Swapping residues in an antibody Fv against a bacterial ArsR/SmtB family metalloregulator

Target, an ArsR/SmtB family transcription factor: MQNEAALFKVLSDQTRLRMAVLLASHGETCVCRLAEALDEPDYKVSRHLGIMRSSGMVEARREGTWMYYKLVEPRHRLEECLQGCFRDCLAKHKTIKADMNRLEKATCAK

Starting Fv, with each chain numbered sequentially: VH: EVQLVESGGGLVQPGGSLRLSCAASGFTDSSYVIHWVRQAPGKGLEWVARIILSEPYARYADSVKGRFTISADTSKNTAYLQMNSLRAEDTAVYYCSRLLMIGSKYTVVWGQGTLVTVSS VL: DIQMTQSPSSLSASVGDRVTITCRASQDIGYRFAWYQQKPGKAPKLLIYSADFLASGVPSRFSGSRSGTDFTLTISSLQPEDFATYYCQQKWSFTPTFGQGTKVEIK

Predicted complex (target, then binder):
């Protein structure tokens, strides 16, 4: 149960939970768009993404000058159920709708 | 070097059963999901089922629920599609597929397909 | 159920033409979307993932875009090897359904 408990511990932080829901709903995106979505500085978002990556929740790839993050393809039933819940339950939350609107409008101008 | 190979297709009467295999080889990553996709003659692609290999958990299209069962043998990197109560509309080429990352880009590996014909 | 509706169902075009195919999702699916190419007798081939990224080995004349629930595949200058059927796929759910296909034929 250590790996499962670690997943929930990562999700207990509100910023990381919001990013998990955005990645589940929007799909793969870069740090700057997530930062604009959350209205948070890039360095803070990058730190949280690092925690999520270390827990095995997200994977990263480089495309040009940007790092892109996505939720891992589900490796077991728990991960699939969580990702489904993010899209089907939490995506309708007013906070997530506001985050998603900012994500859609993000330009990553700097 | 990476390969998916379907097998087990053939001719079967309506109401019959058939078991398809999807054997994976050459994969070095930890991709855990195999999909089955079918294509009836002259028709489009239809997603059928998928399974998570490492902790087998399956999902099915509505058109096959209750009739098809997907399973896996993780020691052989093989997924199976057990097809029961077959109908004429199940006639199709059946493909399996897996996601793969090459460098920093994704692709999908497909098998060659195996033909299932359901006719009296 | 997420329905993916492609338009047109078929089209005729000449080598060198700019070709545009569209796919509409029945709900918001973000960028959880892919385009595939299929030639007769062959398995499908991934062209575009995440709505606008080229898959490995795909020529740059292919591009994808999203506007809301509308997704577009563009071939900037059609080549002889591009005559094929194209399918969209939603990847929002864990039951990733396809559109009905668009056949691109030689004029």
């Amino acid at each position: 149960m250590q790996n499962e408990a670690a997943l929930f511990k990562v999700l207990s932080d509100q910023t990381r939970l919001r990013m998990a829901v955005l990645l589940a709903s929007h799909g793969e995106t870069c740090v700057c768009r997530l930062a604009e979505a959350l209205d948070e500085p890039d360095y803070k978002v990058s730190r949280h993404l690092g925690i999520m990556r270390s827990s095995g929740m997200v994977e990263a790839r480089r495309e040009g000058t940007w790092m892109y993050y996505k939720l891992v393809e589900p490796r077991h039933r728990l991960e699939e159920c969580l990702q489904g819940c993010f899209r089907d339950c939490l995506a309708k939350h007013k906070t997530i709708k506001a985050d998603m609107n900012r994500l859609e409008k993000a330009t990553c101008a700097k | 070097e990476v390969q998916l190979v379907e097998s087990g297709g053939g001719l079967v009467q309506p109401g019959g059963s058939l078991r398809l295999s999807c054997a994976a080889s050459g994969f070095t990553d930890s991709s855990y999901v195999i999909h089955w996709v079918r294509q009836a003659p002259g028709k489009g692609l239809e997603w059928v089922a998928r399974i998570i290999l490492s902790e087998p958990y399956a999902r099915y299209a509505d058109s096959v629920k209750g009739r098809f069962t997907i399973s896996a043998d993780t020691s052989k990197n093989t997924a199976y599609l057990q097809m029961n109560s077959l109908r004429a509309e199940d006639t199709a080429v059946y493909y399996c597929s897996r996601l793969l990352m090459i460098g920093s880009k994704y692709t999908v590996v497909w098998g060659q397909g195996t033909l299932v014909t359901v006719s009296s | 159920d997420i329905q993916m509706t492609q338009s047109p169902s078929s089209l005729s075009a000449s080598v060198g033409d700019r070709v545009t195919i569209t796919c509409r999702a029945s709900q918001d699916i973000g960028y959880r979307f892919a385009w595939y190419q299929q030639k007769p007798g062959k398995a499908p081939k991934l062209l575009i993932y995440s709505a606008d990224f080229l898959a490995s080995g795909v020529p740059s004349r292919f591009s994808g875009s999203r506007s809301g629930t509308d997704f577009t595949l563009t071939i900037s200058s059609l080549q002889p090897e591009d005559f094929a059927t194209y399918y969209c796929q939603q990847k929002w759910s864990f039951t990733p359904t396809f559109g009905q296909g668009t056949k691109v034929e030689i004029k």

Every structure and effect described here is a computer prediction, not a measurement.

Variant 1 combines heavy Y57D with light G30R. Heavy Tyr57 lies against the target's Arg77 and Glu80, while light Gly30 only grazes target Ser25 and His26. The pair is predicted to destabilize the complex severely, and no reliable binding arrangement emerges. Aspartate removes a broad ring and brings negative charge near Glu80, a plausible cause, though the light swap may contribute too. The starting design remains the running best.

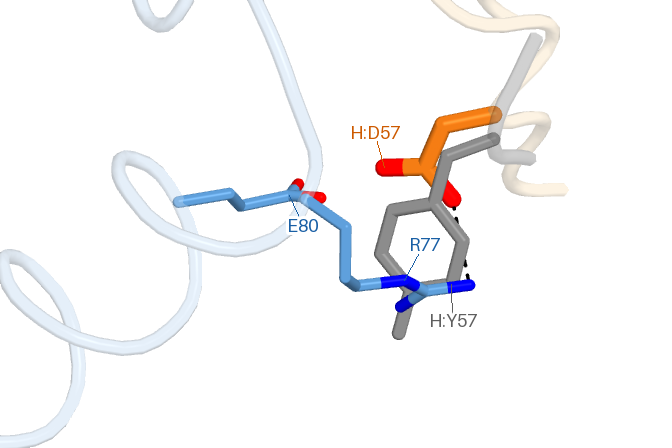
Heavy Y57D beside target Arg77 and Glu80, with the old side chain in gray, the new one in orange and target residues in blue. Only one of the repeated predictions is pictured each time, with dashes for its possible hydrogen bonds; a bond that most other predictions lack is treated as absent in the text.

Variant 2 is heavy G103R alone, at a CDR-H3 glycine that makes no consistent contact with the target. The swap is predicted to stabilize the complex. The arginine finds no lasting partner either, so the contacts don't explain the gain. Replacing a flexible glycine might steady the loop, but that is a guess. G103R is carried forward in the new running best.

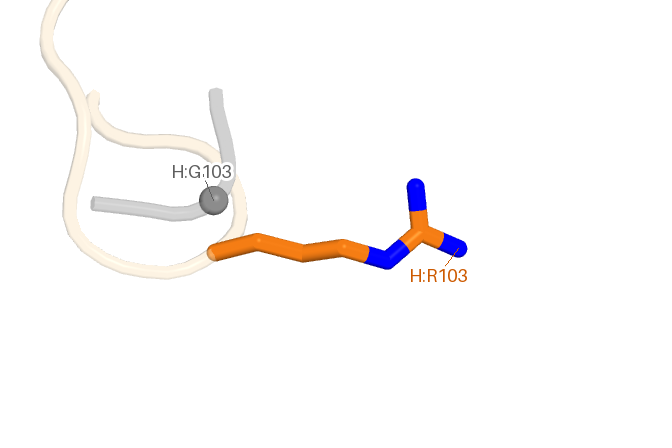
Heavy G103R, with no target residue near enough to be drawn.

Variant 3 brings together heavy Y57I, light F53E and light F94L. Heavy Tyr57 covers target Arg77 and Glu80, light Phe53 rests on target Arg61, Glu63 and Tyr68, and light Phe94 sits against target Pro74, Glu80 and Arg87. A large destabilization is predicted, leaving the Fv's placement uncertain. Three aromatic rings go at once, so none can be singled out. Isoleucine and leucine are hydrophobic, but may be poor substitutes for flat faces around Glu80.

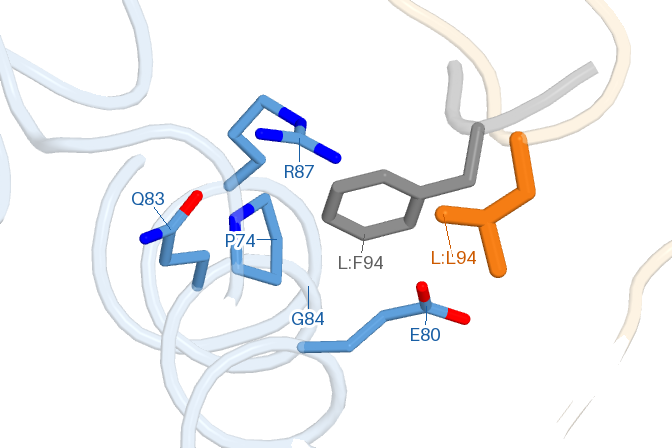
Light F94L laid onto the earlier design's pose, near target Pro74, Glu80 and Arg87.

Variant 4 makes three heavy swaps, H35D, Y57L and R59H. Heavy His35 has no regular target partner, Tyr57 leans on target Arg77 and Glu80, and heavy Arg59 forms a salt bridge with that same glutamate. Together they are predicted to destabilize the complex greatly. There is no dependable structure to inspect, but histidine is shorter than arginine and mostly neutral, so Glu80 probably loses a charge partner as well as the neighboring ring.

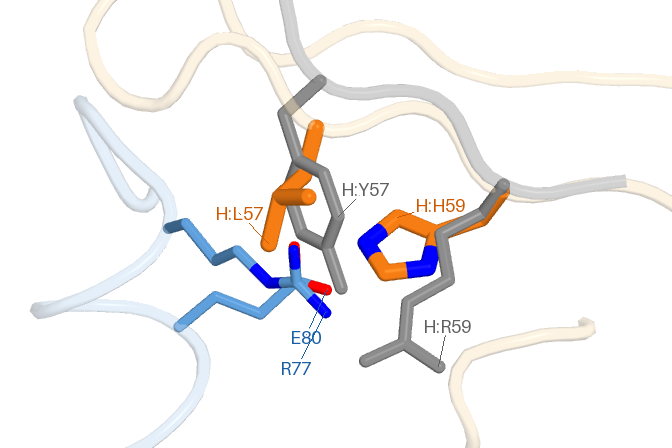
Heavy Y57L and R59H laid onto the earlier design's pose, with target Arg77 and Glu80.

Variant 5 tries heavy I52R, heavy R59N and light F94E. Heavy Ile52 nestles against the target loop of Pro74, Arg75 and His76, heavy Arg59 pairs with target Glu80, and light Phe94 contacts target Pro74, Glu80 and Arg87. The prediction is a strongly destabilized complex with no settled geometry. Any of the three could be responsible: arginine near target Arg75 and glutamate near target Glu80 both risk repulsion, and asparagine cannot make a salt bridge.

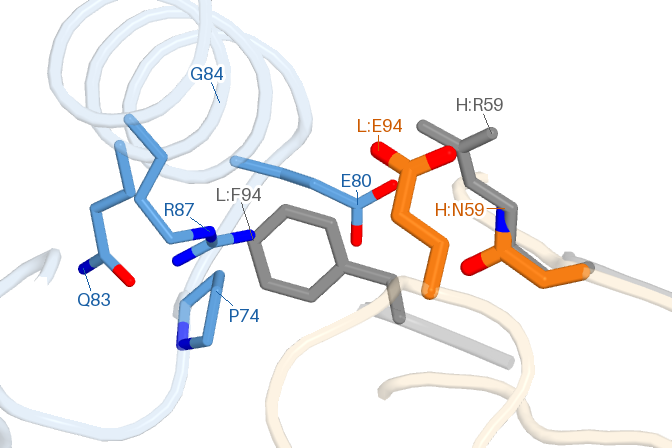
Light F94E and heavy R59N laid onto the earlier design's pose, near target Pro74, Glu80 and Arg87.

Variant 6 puts in two glycines, heavy S54G and S104G. In the running best, heavy Ser54 just brushes target Arg75, and heavy Ser104 is similarly loose against target Arg61 and Arg62. This is predicted to destabilize the complex sharply, and the binding mode becomes unclear. Such faint contacts hardly account for that. Added flexibility in CDR-H2 or CDR-H3 is a possibility.

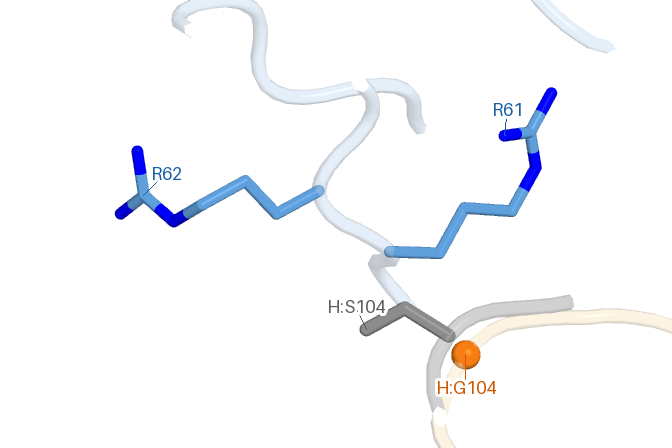
Heavy S104G with target Arg61 and Arg62.

Variant 7 pairs heavy S31L with light F53L. Heavy Ser31 has no persistent target contact, and light Phe53 lies over target Arg61, Glu63 and Tyr68. Predicted stability is essentially unchanged. Heavy Leu31 finds no partner, while light Leu53 meets target Glu28. Light Tyr49 shifts from target Arg61 to Glu28, light Tyr31 moves its backbone hydrogen bond from target His26 to Ser25, and heavy Lys105 loses its salt bridge to target Glu63. This edge of the interface seems able to trade contacts. Neither swap is kept.

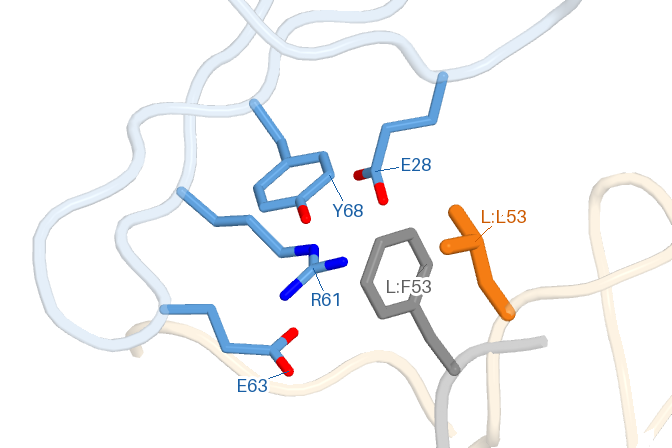
Light F53L among target Glu28, Arg61, Glu63 and Tyr68.

Variant 8 consists of heavy Y57R, heavy R59D and light Y49E. Heavy Tyr57 flanks target Arg77 and Glu80, heavy Arg59 bridges to Glu80, and light Tyr49 both hydrogen-bonds to and rests against target Arg61. These swaps are predicted to destabilize the complex badly, with no trustworthy docking. Charge is a likely factor, since heavy Asp59 would face Glu80 and heavy Arg57 would sit beside Arg77. Any attraction between light Glu49 and Arg61 is apparently not enough.

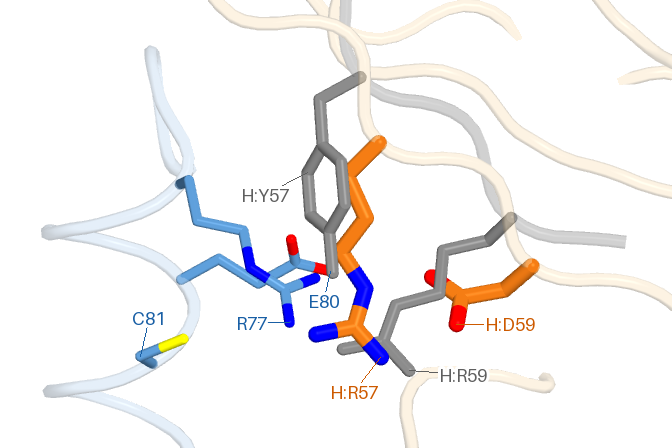
Heavy Y57R and R59D with target Arg77, Glu80 and Cys81.

Variant 9 changes only heavy Arg59, the salt-bridge partner of target Glu80, through R59Y. On its own, this swap is predicted to destabilize the complex by a wide margin, and the Fv's position is no longer well defined. Tyrosine is large and can donate a hydrogen bond, but it is neutral and rigid. The position probably needs arginine's charge and flexible reach.

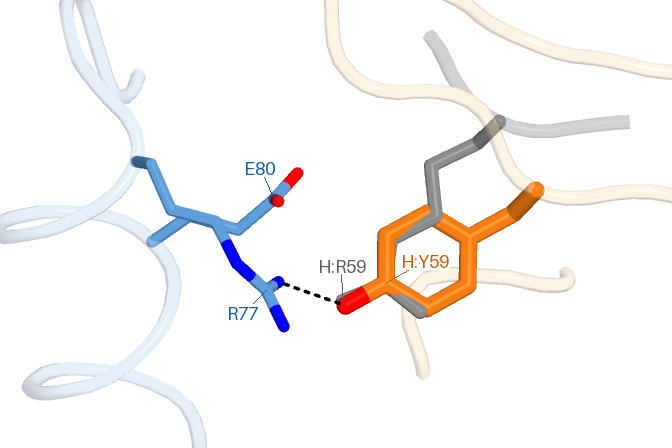
Heavy R59Y with target Arg77 and Glu80.

Variant 10 is the single swap heavy Y57S, at the tyrosine lying along target Arg77 and Glu80. Heavy destabilization of the complex is predicted, without a credible bound structure. Serine keeps a hydroxyl but has neither the ring nor its reach, which suggests that the tyrosine's broad surface matters. Losing it could also explain much of variants 1, 3, 4 and 8.

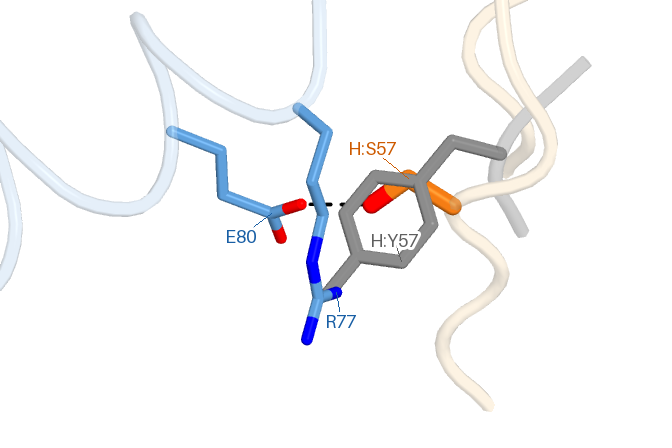
Heavy Y57S with target Arg77 and Glu80.

Variant 11 has light S50H and light F94D. Light Ser50 skims target Glu28, and light Phe94 fits among target Pro74, Glu80 and Arg87. The two are predicted to destabilize the complex drastically, and its geometry is left unresolved. Aspartate might in principle pair with Arg87, but it also approaches Glu80 and offers little nonpolar surface to Pro74. That makes F94D the likelier culprit, though it isn't isolated.

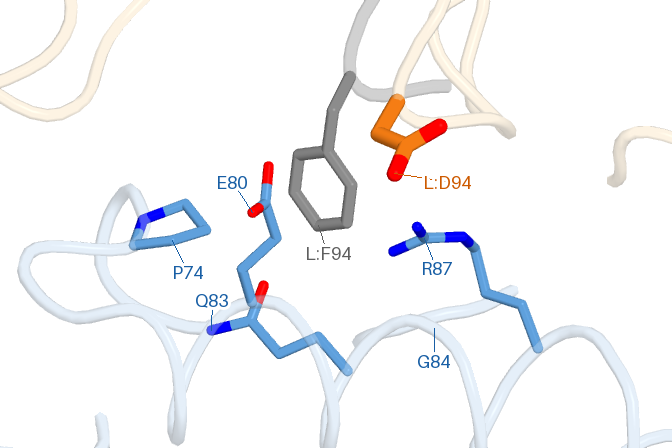
Light F94D laid onto the earlier design's pose, near target Pro74, Glu80 and Arg87.

Variant 12 joins heavy R59N, light S50Y and light F94S. The old residues supply, respectively, a salt bridge to target Glu80, a glancing contact with target Glu28, and a ring against target Pro74, Glu80 and Arg87. The set is predicted to destabilize the complex, though less than the preceding losses. Heavy Asn59 disengages and light Ser94 scarcely reaches Glu80. Light Tyr50 settles against target Gly27 and Glu28, while light Tyr31 gains target Glu104 but loses its backbone bond to His26, and light Tyr49 leaves target Arg61. The added contacts may partly offset the damage around Glu80.

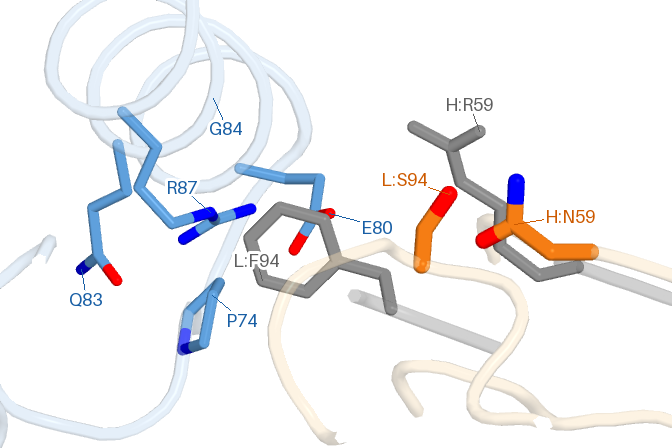
Light F94S and heavy R59N near target Pro74, Glu80 and Arg87.

Variant 13 introduces heavy I52Y and Y106M. Heavy Ile52 sits against target Pro74, Arg75 and His76, and heavy Tyr106 hydrogen-bonds to target Glu59 while lying along Arg61 and Lys70. The complex is predicted to be far less stable and has no convincing arrangement. Tyrosine may be too bulky for the isoleucine's place, and methionine cannot donate the hydrogen bond to Glu59. Either or both could matter.

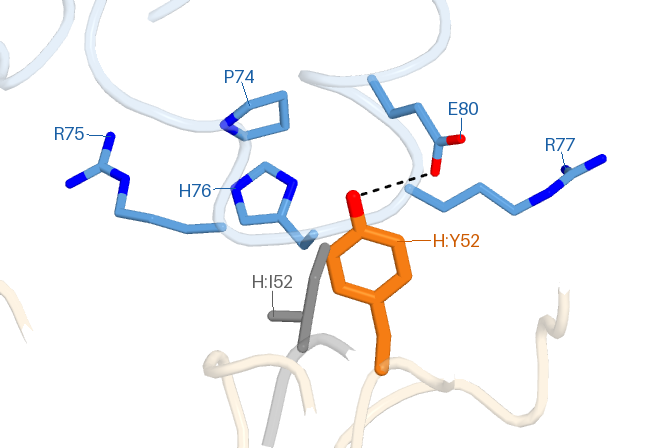
Heavy I52Y beside target Pro74, Arg75, His76, Arg77 and Glu80.

Variant 14 tests heavy I52Q alone, again at the residue facing target Pro74, Arg75 and His76. It is predicted to destabilize the complex profoundly, so that the Fv cannot be placed with confidence. Glutamine is similar in volume to isoleucine but polar and more flexible. A compact, branched hydrophobic group seems to suit this target loop better.

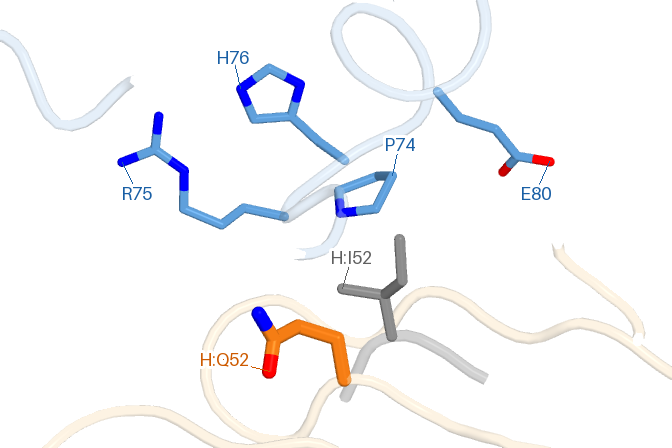
Heavy I52Q with target Pro74, Arg75, His76 and Glu80.

Variant 15 carries heavy M101R and light W92Y. Heavy Met101 is at the fringe of target Ala60 and Arg61. Light Trp92 presses on target Ser25 and Arg87, with a hydrogen bond from its backbone to Arg87. Here the swaps are predicted to stabilize the complex. Heavy Arg101 hydrogen-bonds to the Ala60 backbone and lies against Arg61, and light Tyr92 keeps the tryptophan's contacts. Light Arg32 also gains a hydrogen bond to the target's Ala24 backbone and contact with His26. The new bonds plausibly help, though the credit can't be divided. Both swaps join the running best.

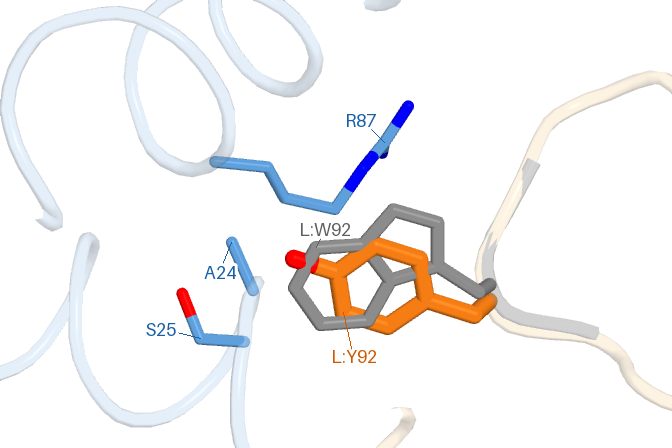
Light W92Y with target Ala24, Ser25 and Arg87.

Variant 16 makes heavy R50S, light G30P and light F94W. Heavy Arg50 provides the other salt bridge to target Glu80, light Gly30 grazes target Ser25 and His26, and light Phe94 abuts target Pro74, Glu80 and Arg87. They are predicted to destabilize the complex markedly. Heavy Ser50 holds nothing on the target, light Pro30 and Trp94 make only weak contacts, and light Ser50 loses a hydrogen bond to target Glu28. The missing salt bridge is a likely cause, and the larger ring appears to fit less snugly.

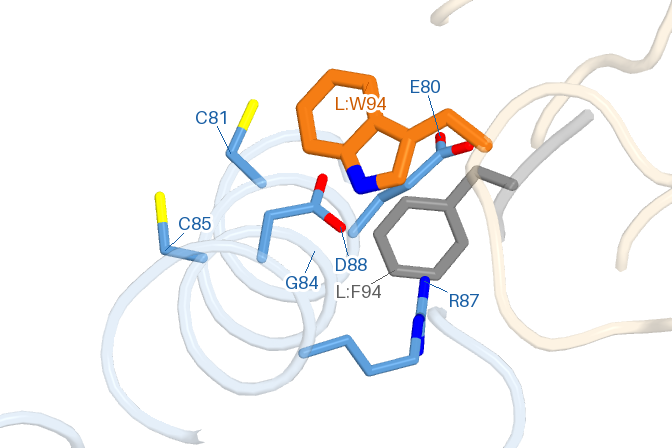
Light F94W with the old binder laid onto the new pose, near target Glu80, Cys81, Gly84 and Arg87.

Variant 17 combines heavy I52G, Y57F and L99Y. Heavy Ile52 contacts target Pro74 through His76, heavy Tyr57 covers target Arg77 and Glu80, and heavy Leu99 touches target Glu73. The predicted result is a major destabilization. Heavy Phe57 spreads across target Pro74 to Arg77 and still meets Glu80, but heavy Gly52 and Tyr99 hardly engage. Heavy His35 gains a hydrogen bond to Glu73, while heavy Ser54 loses one to the Arg75 backbone and light Arg32 leaves target His26. Given variant 14, removing the isoleucine is the leading suspect.

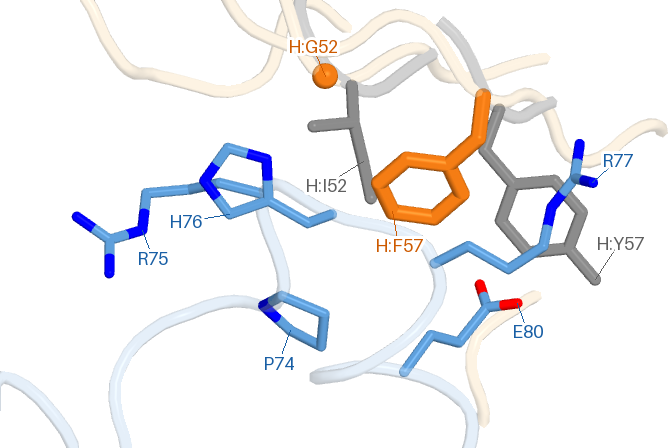
Heavy Y57F and I52G along target Pro74, Arg75, His76, Arg77 and Glu80.

Variant 18 uses heavy S104G, light R32N and light F53S. Heavy Ser104 now hydrogen-bonds with target Arg61 and Arg62. Light Arg32 bonds to the target's Ala24 backbone and touches His26 and Gly27, but sits near the like-charged target Arg87. Light Phe53 rests on target Arg61, Glu63 and Tyr68. The trio is predicted to stabilize the complex. Light Asn32 hydrogen-bonds to the target's Ser25 backbone, and light Ser53 to Arg61. Heavy Gly104 only brushes Arg61, heavy Arg101 and Tyr106 stop leaning on it, and heavy Lys105 loses its salt bridge to Glu63. Relief of repulsion from Arg87 may outweigh these losses. Since S104G is tolerated here, S54G looks more suspect in variant 6, although the background differs. All three swaps are kept.

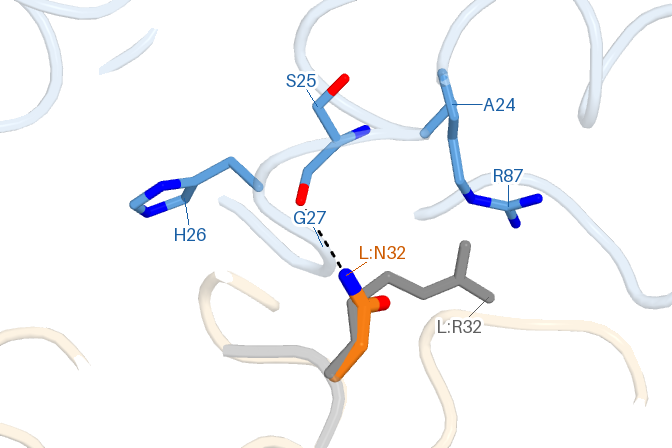
Light R32N with target Ala24, Ser25, His26, Gly27 and Arg87.

Variant 18 is the best design overall, carrying heavy M101R, G103R and S104G with light R32N, F53S and W92Y. Its interface is confidently modelled, and the complex is predicted to be far more stable than at the start.

Final Fv: VH: EVQLVESGGGLVQPGGSLRLSCAASGFTDSSYVIHWVRQAPGKGLEWVARIILSEPYARYADSVKGRFTISADTSKNTAYLQMNSLRAEDTAVYYCSRLLRIRGKYTVVWGQGTLVTVSS VL: DIQMTQSPSSLSASVGDRVTITCRASQDIGYNFAWYQQKPGKAPKLLIYSADSLASGVPSRFSGSRSGTDFTLTISSLQPEDFATYYCQQKYSFTPTFGQGTKVEIK

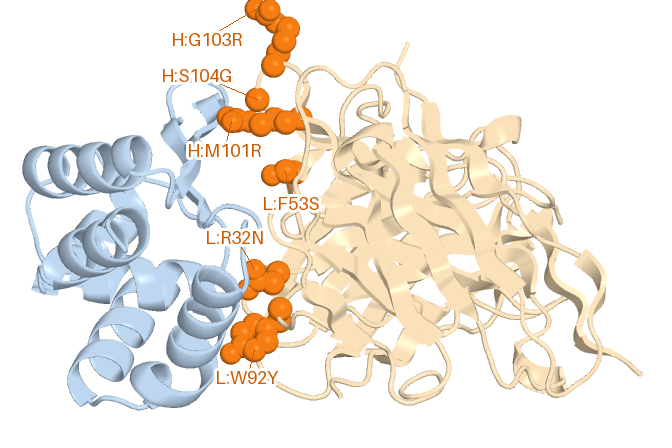
The whole final complex, with the target in pale blue, the binder in pale orange and side chains that differ from the start as orange spheres.

Above all, the predictions favor preserving the cluster around target Glu80 and the Pro74 to Arg77 stretch. That means arginines at heavy 50 and 59 for salt bridges, a tyrosine ring at heavy 57, a compact hydrophobic isoleucine at heavy 52 and phenylalanine at light 94. The evidence is most direct for heavy 52, 57 and 59, where single swaps were tested. Heavy Ser54, bonded to the target's Arg75 backbone, also looks worth keeping.

The predicted gains lie outside that cluster. The favored design has arginine at heavy 103, and another at heavy 101 that reaches the target's Ala60 backbone and Glu59, which heavy Tyr106 also hydrogen-bonds. It has small, neutral polar residues at light 32 and 53 for target Ser25 and Arg61, and an aromatic at light 92 against target Ser25 and Arg87. The predictions argue against acidic groups facing Glu80, polar replacements for heavy Ile52, and stripping the rings from heavy 57 or light 94. More tentatively, they disfavor a positive charge at light 32, next to target Arg87.